# Tuning a nanobody against a Dactylosporangium sulfate transporter

The target sequence, from a Dactylosporangium sulfate transporter and possibly a single domain of it: MISVDGELTVMNAAEQHERLLRALGDSPLEVGLAGVTELDTAGLQVLLLLSREAARRGVAVSFAGHSPAVLDVLELVGLSPSLEVDS

The starting nanobody (VHH): DVQLVESGGGLVQAGGSLGLSCAASGTISRIIRMGWYRQAPGKQREMVATSLSDDNTNYADSAKGRFTISRDNAKNTVYLQMNSLKPEDTAVYYCNYLLQLSELEQKEYWGQGTQVTVSS

Computed backbone of the complex, before any changes:
Amino acid sequence: MISVDGELTVMNAAEQHERLLRALGDSPLEVGLAGVTELDTAGLQVLLLLSREAARRGVAVSFAGHSPAVLDVLELVGLSPSLEVDS
Amino acid sequence: DVQLVESGGGLVQAGGSLGLSCAASGTISRIIRMGWYRQAPGKQREMVATSLSDDNTNYADSAKGRFTISRDNAKNTVYLQMNSLKPEDTAVYYCNYLLQLSELEQKEYWGQGTQVTVSS
Repeated sequence: MISVDGELTVMNAAEQHERLLRALGDSPLEVGLAGVTELDTAGLQVLLLLSREAARRGVAVSFAGHSPAVLDVLELVGLSPSLEVDS
Repeated sequence: DVQLVESGGGLVQAGGSLGLSCAASGTISRIIRMGWYRQAPGKQREMVATSLSDDNTNYADSAKGRFTISRDNAKNTVYLQMNSLKPEDTAVYYCNYLLQLSELEQKEYWGQGTQVTVSS
């Protein structure tokens, strides 16, 4: 598992994108978002681009531990997760 | 929701052939990967073959040259043709689909498994 802590915004999007891509190998990758305190459109793009690249490679990427900041943005854009629901 | 239905397992003599199929049903979102895995008694589950597209497949070394994965995208179905079977191929075979449920939500689905037994 690889975690993103603090902001994920235009200020660090390129660095975080490169970091996450380097962690994406041949095995499933879990990305921890519990420590994300701020997310903007650039940060959301980082997550979307990682997901698209993982799909292109046929490798599973999961996002876990969504912080309130992440959940608010995902709900606003219609990407609300169903990951924590067990039914 | 998504359900995987496997068929084709059974008992076969060494050197024989067997075809497996696995159809996905339900609300099928974009399929990222279809695949076959197996688990022999006392061993960990291992990849046998995976397919990202008709021309993008990957095989375990133990399966190369003997097994062929194929797919019918219109039917959301994956196949595994197994030729030149050996007793070492005896295992429960599972199909596995990786689906893109939404932009940030991917989920793996597994079949119930089908027994393949290769007698010597």

The site combined a target helix running through Leu47, Leu48, Ser51 and Ala55 to Arg56 and Arg57, the loop from Gly58 to Ala60, and a strand carrying Val61 and Phe63. Leu74, Leu79 and Ser82 lay alongside. Numbering is sequential along each chain, without an antibody scheme. All structures and binding changes here were computed by a predictive model, and none were measured.

Initially, the binder's CDR1 and CDR2 loops met the end of that helix through Ile32, Arg33 and Leu52. In CDR3, Leu104 rested against target Leu47, Leu48 and Phe63, while binder Gln100, Glu103 and Gln106 hydrogen bonded with target Ser51.

## 1. Arg33→Glu/Leu52→Phe

This variant was predicted to bind far worse than the start. Binder Arg33 had hydrogen bonded to the backbone of target Gly58, and binder Leu52 had lain against target Arg57 and Gly58. Glutamate cannot replace arginine as a donor, and phenylalanine may have been too bulky, but no reliable complex emerged to test either idea.

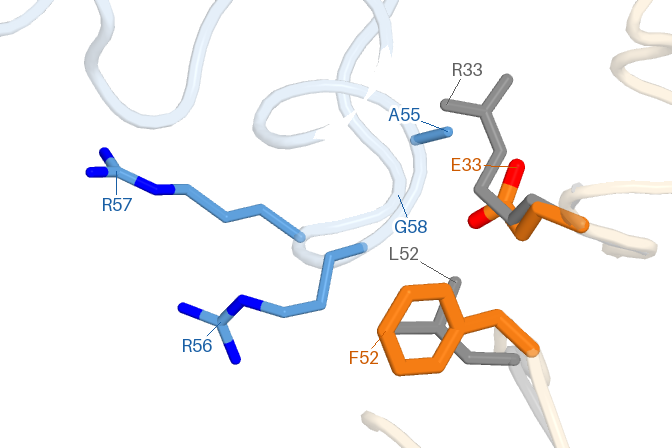
Leu52→Phe and Arg33→Glu overlaid on the parent's pose near target Ala55 to Gly58, with old side chains gray, new ones orange and target residues blue. Only one of the repeated predictions is pictured each time, with dashes for its possible hydrogen bonds; some don't hold up in repeat predictions, and the text doesn't count them.

## 2. Leu52→Ile/Glu105→Ser

The modelled interface deteriorated with this pair. Isoleucine kept leucine's contacts with target Arg57 and Gly58. In CDR3, Glu105 had both hydrogen bonded to and pressed against target Ser82, whereas serine only bonded to its backbone. The shorter side chain may have covered too little surface.

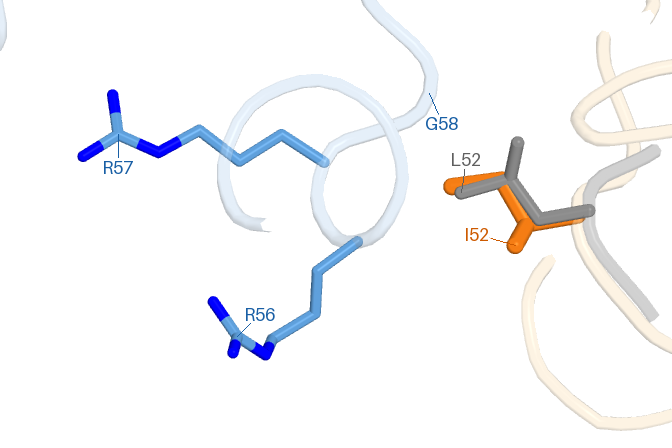
Leu52→Ile beside target Arg56, Arg57 and Gly58.

## 3. Leu52→Ile/Glu105→Gly

Pairing the same isoleucine with glycine was computed to be unfavorable. Binder Ile52 again preserved the old contacts, but Gly105 made no lasting contact, and binder Glu103 lost its salt bridge to target Arg52. Glycine may have loosened CDR3, although a cost from isoleucine could not be excluded.

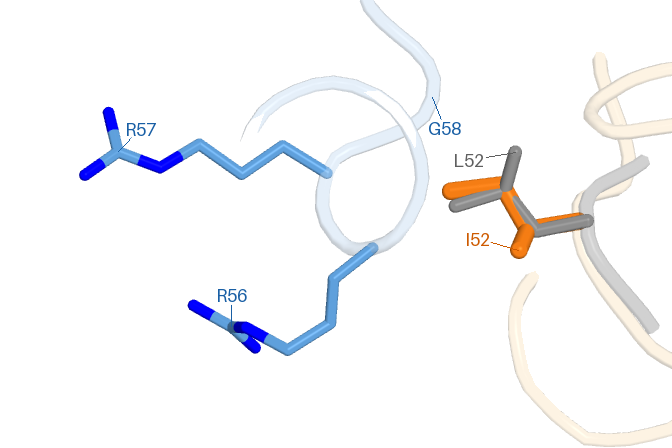
Leu52→Ile in this variant, with target Arg56 to Gly58.

## 4. Arg33→Lys/Leu98→Pro

These changes were predicted to destabilize the complex severely. In the parent sequence, Arg33 had bonded to target Gly58 and Leu98 had touched target Ala60. The variant could not be placed with confidence. Lysine keeps the charge with less reach, and proline could distort the base of CDR3, so either might have been responsible.

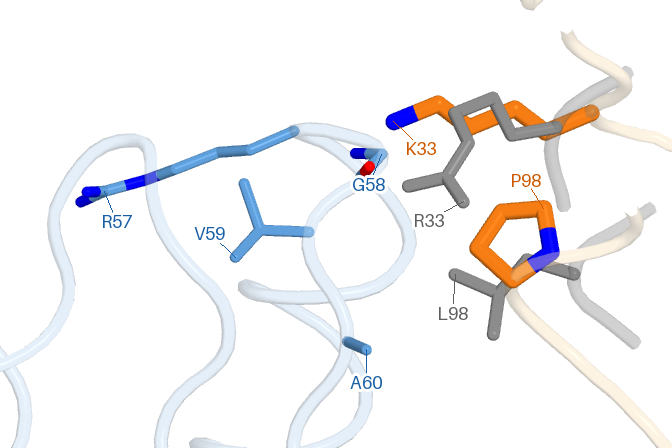
Leu98→Pro and Arg33→Lys superimposed on the parent's pose, near target Arg57 to Ala60.

## 5. Leu52→Val/Ser53→Asn

With these CDR2 changes the modelled interface improved, and the variant became the parent sequence. Binder Val52 stayed against target Gly58 but gave up Arg57. Binder Asn53 grazed target Arg56, where serine had made no consistent contact. Such small differences did not clearly explain the gain, though a smaller residue at 52 might have let the loop settle closer.

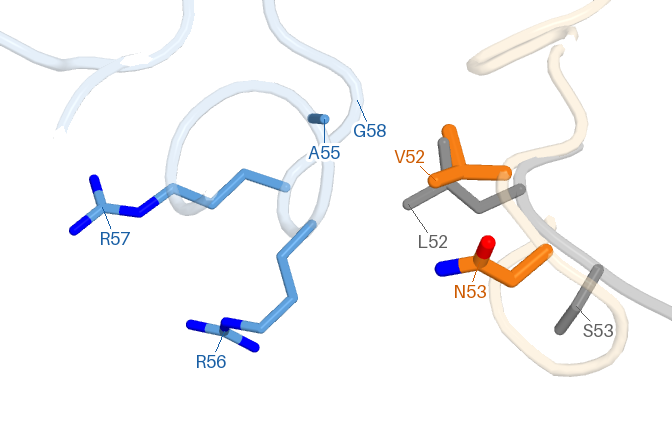
Leu52→Val and Ser53→Asn beside target Ala55 to Gly58.

## 6. Glu103→Phe/Glu105→Leu

Replacing both glutamates was computed to be strongly unfavorable. Binder Glu103 had lain against target Leu48 and Leu79 while its backbone bonded to Ser51, and binder Glu105 had bonded to target Ser82. The variant had no dependable binding geometry, suggesting that a nearby hydrophobic patch was not enough to accommodate these nonpolar replacements.

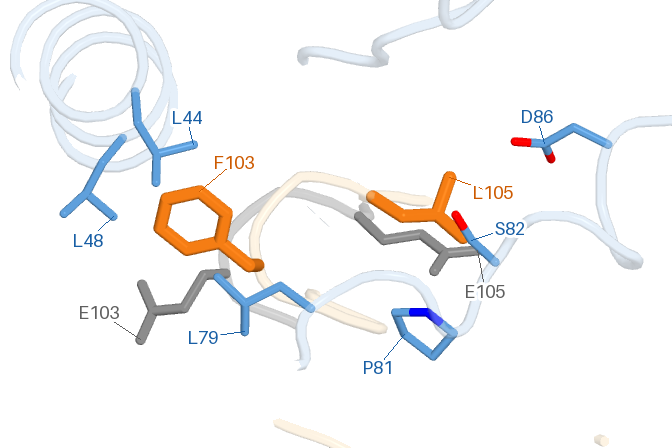
Glu103→Phe and Glu105→Leu with target residues including Leu48, Leu79 and Ser82.

## 7. Arg33→Pro

With proline at this CDR1 position, the nanobody was predicted to bind much worse. Arginine had supplied a hydrogen bond to the backbone of target Gly58, and the variant's placement was uncertain. Proline cannot donate that bond and also constrains the binder's own backbone, so both effects may have mattered.

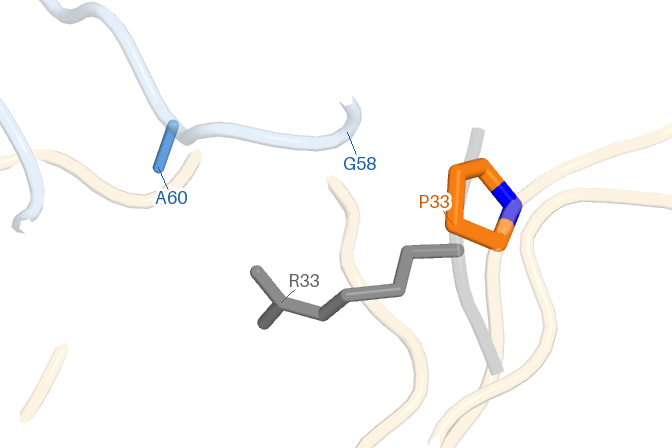
Arg33→Pro mapped onto the parent's pose, with target Gly58 and Ala60.

## 8. Asn53→Thr/Glu105→Gly

Here the modelled interface deteriorated sharply. Binder Thr53 lost asparagine's faint contact with target Arg56. Binder Gly105 surrendered the hydrogen bonds to target Ser82 and merely brushed Leu83. Losing a polar anchor in CDR3 was a plausible cause, though the CDR2 change may have contributed.

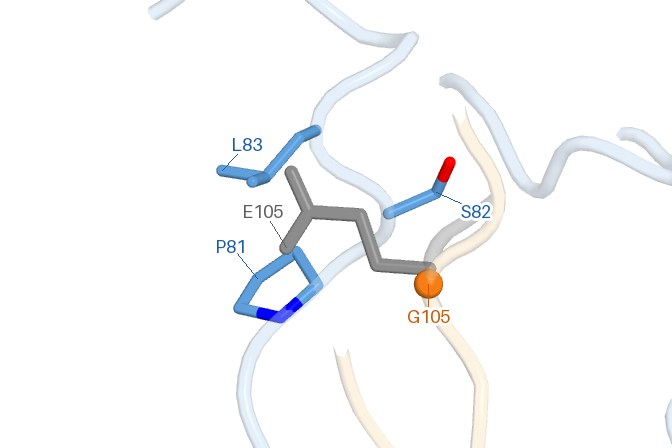
Glu105→Gly near target Pro81, Ser82 and Leu83.

## 9. Asn56→Arg/Glu105→Arg

The two arginines were predicted to stabilize the complex, and both were carried forward. Binder Asn56 had only skimmed target Arg57. Arginine reached the backbones of target Arg56 and Arg57, despite bringing its positive charge near that of target Arg56.

Binder Arg105 exchanged the Ser82 bonds for contact with target Glu84 and a salt bridge to target Asp86, an acidic stretch that plausibly suited a positive residue. Elsewhere, binder Asn53 gained a bond to the backbone of target Arg56, and binder Ser102 engaged target Glu84. Both loops gained, so neither change could take sole credit.

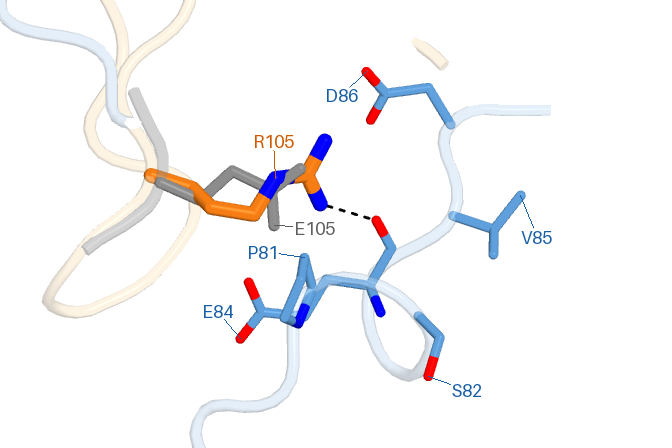
Glu105→Arg with target residues including Ser82, Glu84 and Asp86.

## 10. Glu103→Asp/Leu104→Asn

This variant was predicted to bind far worse than the new parent sequence. Binder Glu103 and Leu104 had together covered target Leu47, Leu48, Phe63 and Leu79. No trustworthy pose was found, but aspartate offers less nonpolar surface than glutamate, and asparagine would be costly to bury among hydrophobic side chains.

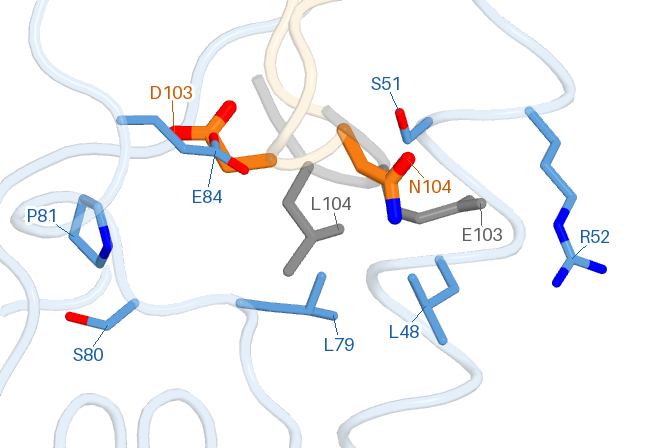
Leu104→Asn and Glu103→Asp overlaid on the parent's pose, near target Leu48, Ser51, Arg52 and Leu79.

## 11. Val52→Ile/Arg105→Gly

The combination was computed to be highly unfavorable. Binder Ile52 added contact with target Arg57, but Gly105 lost target Glu84 and Asp86 and only grazed Ser82. Binder Ser102 also let go of target Glu84. Detachment from the acidic stretch probably contributed, though isoleucine had likewise appeared only in variants that fared worse.

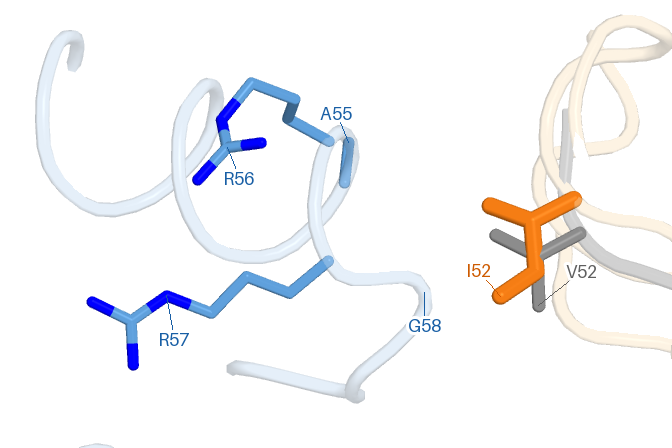
Val52→Ile next to target Ala55 to Gly58.

## 12. Ile32→Arg/Leu104→Ile

These changes were predicted to destabilize the complex greatly. Binder Ile32 had rested on target Ala55 and Gly58, and binder Leu104 on the hydrophobic patch. The variant's position was unresolved. Arginine may have suited the small nonpolar contact poorly, and isoleucine, which branches closer to the backbone, may not have matched leucine's fit.

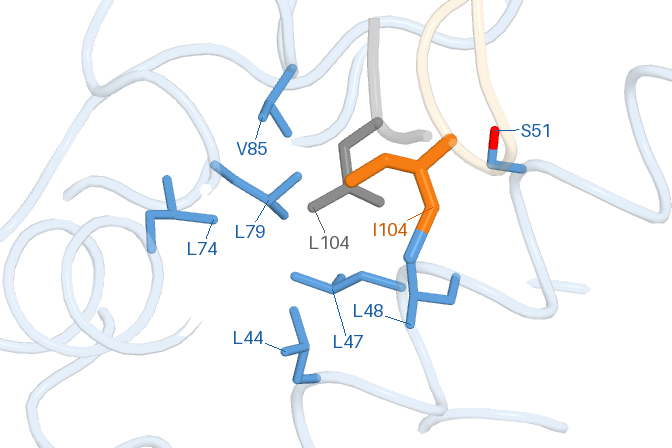
Leu104→Ile among target residues including Leu47, Leu48, Leu74 and Leu79.

## 13. Val52→Tyr

Tyrosine alone made the modelled interface deteriorate markedly. It still touched target Gly58, as valine had, but its neighbors suffered. Binder Asn53 lost its bonds to the backbones of target Ala55 and Arg56, and binder Arg56 lost its bond to target Arg57. The large ring probably held CDR2 away from the end of the helix.

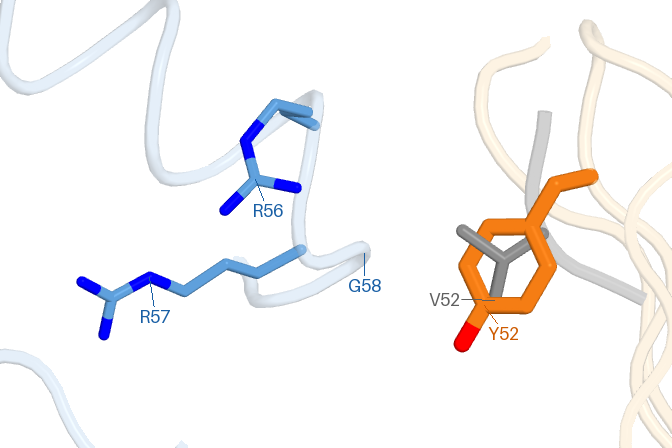
Val52→Tyr beside target Arg56, Arg57 and Gly58.

## 14. Leu98→Tyr/Leu104→Trp

With two aromatic replacements in CDR3, the nanobody was predicted to bind much worse. Binder Leu98 had fitted against target Val59 and Ala60, and binder Leu104 against target Leu47, Leu48 and Phe63. The rings may have been too large for these surfaces, but without a credible pose, crowding remained a guess.

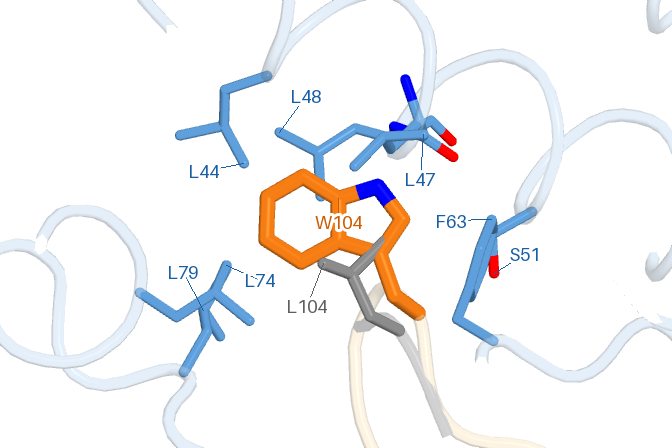
Leu104→Trp superimposed on the parent's pose, with target residues including Leu47, Leu48 and Phe63.

## 15. Leu98→Arg/Ser102→Ala

This pair was computed to be very unfavorable. Arginine put a charge where binder Leu98 had met nonpolar target Val59 and Ala60, while alanine removed the hydroxyl from a residue that had bonded to target Glu84. Either could have hurt, and the modelled complex was too uncertain to distinguish them.

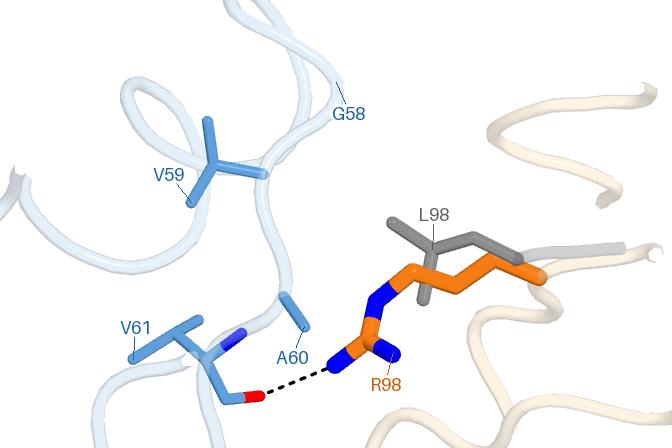
Leu98→Arg alongside target Gly58 to Val61.

## 16. Ile32→Arg/Tyr109→Arg

The modelled interface deteriorated steeply with these arginines. Binder Arg32 kept contact with target Ala55 but lost Gly58, which binder Leu98 now touched. Binder Gln100 lost its bond to target Ser51, and binder Ser102 its packing against target Glu84. Binder position 109 made no persistent contact before or after, so any effect there was probably indirect.

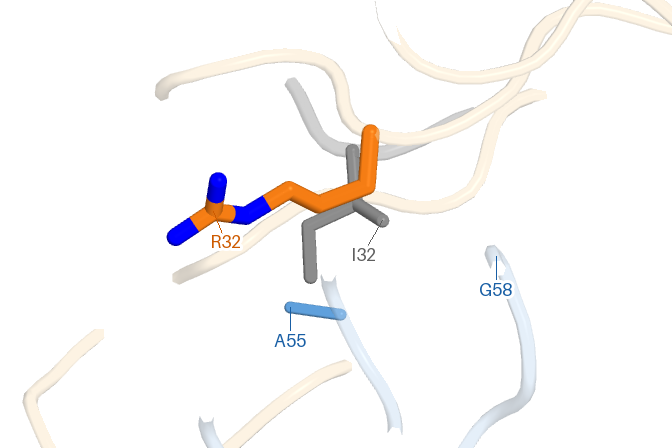
Ile32→Arg with target Ala55 and Gly58.

## 17. Asn53→Asp/Leu104→Val

The variant was predicted to bind far worse, and its placement was unreliable. Binder Asn53 had bonded to the backbones of target Ala55 and Arg56, and aspartate lacks the amide donor suited to that role. Valine at binder position 104 may also have been too short to reach across target Leu47, Leu48 and Phe63.

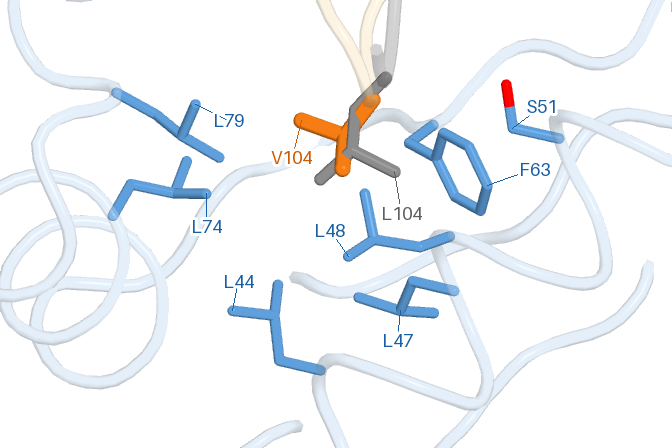
Leu104→Val facing target residues including Leu47, Leu48, Phe63 and Leu74.

## 18. Gln106→His

This single CDR3 change was computed to be favorable and was kept. Glutamine had bonded to the backbones of target Ser51 and Val61. Histidine still bonded to Ser51 and the Val61 backbone, and also nestled against target Ser51, Ala54, Ala55, Ala60 and Val61. Its flat, polar ring apparently filled the space between helix and strand well enough to outweigh the loss of binder Gln100's bond to target Ser51 and binder Ser102's packing against target Glu84.

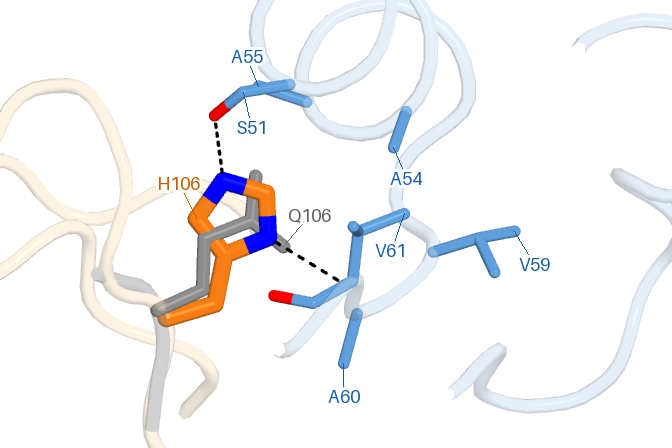
Gln106→His among target Ser51, Ala54, Ala55 and Val59 to Val61.

## The final design and what this target wants

The best design came from variant 18: DVQLVESGGGLVQAGGSLGLSCAASGTISRIIRMGWYRQAPGKQREMVATSVNDDRTNYADSAKGRFTISRDNAKNTVYLQMNSLKPEDTAVYYCNYLLQLSELRHKEYWGQGTQVTVSS

It carried Leu52→Val/Ser53→Asn/Asn56→Arg/Glu105→Arg/Gln106→His and was predicted to bind far better than the start, with a confidently modelled interface.

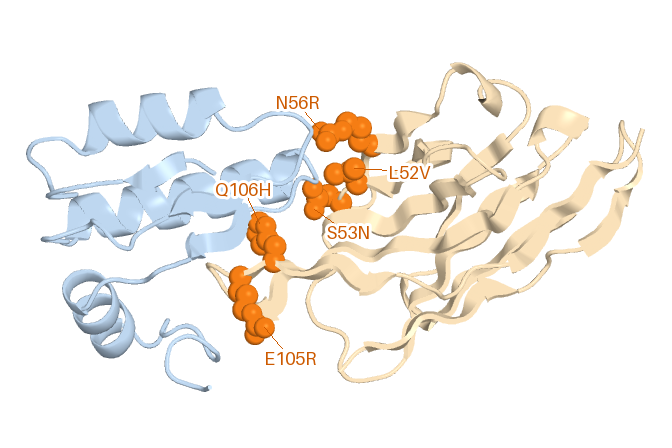
The final complex, with the target pale blue, the binder pale orange and side chains that differ from the start as orange spheres.

At the end of the target helix, the predictions favored compact packing and hydrogen bonds to exposed backbone. Binder Ile32 and Val52 supplied the packing around target Gly58, while binder Arg33, Asn53 and Arg56 supplied the bonds.

In the binder's CDR3, they favored leucines at 98 and 104 against nonpolar surfaces, glutamate at 103 spanning target Leu48, Leu79 and Arg52, and histidine at 106 for both packing and hydrogen bonding. Arginine at 105 arrived in a favorable pair, but its contacts with the acidic stretch were not evident in the final interface, leaving its role less certain.

The clearest things to avoid in the binder were proline at 33 and a bulky tyrosine at 52, each tested alone. The predictions also disfavored every variant with arginine at 32, glycine at 105, or a replacement for Leu98, Glu103 or Leu104, although those changes were only ever tried in pairs.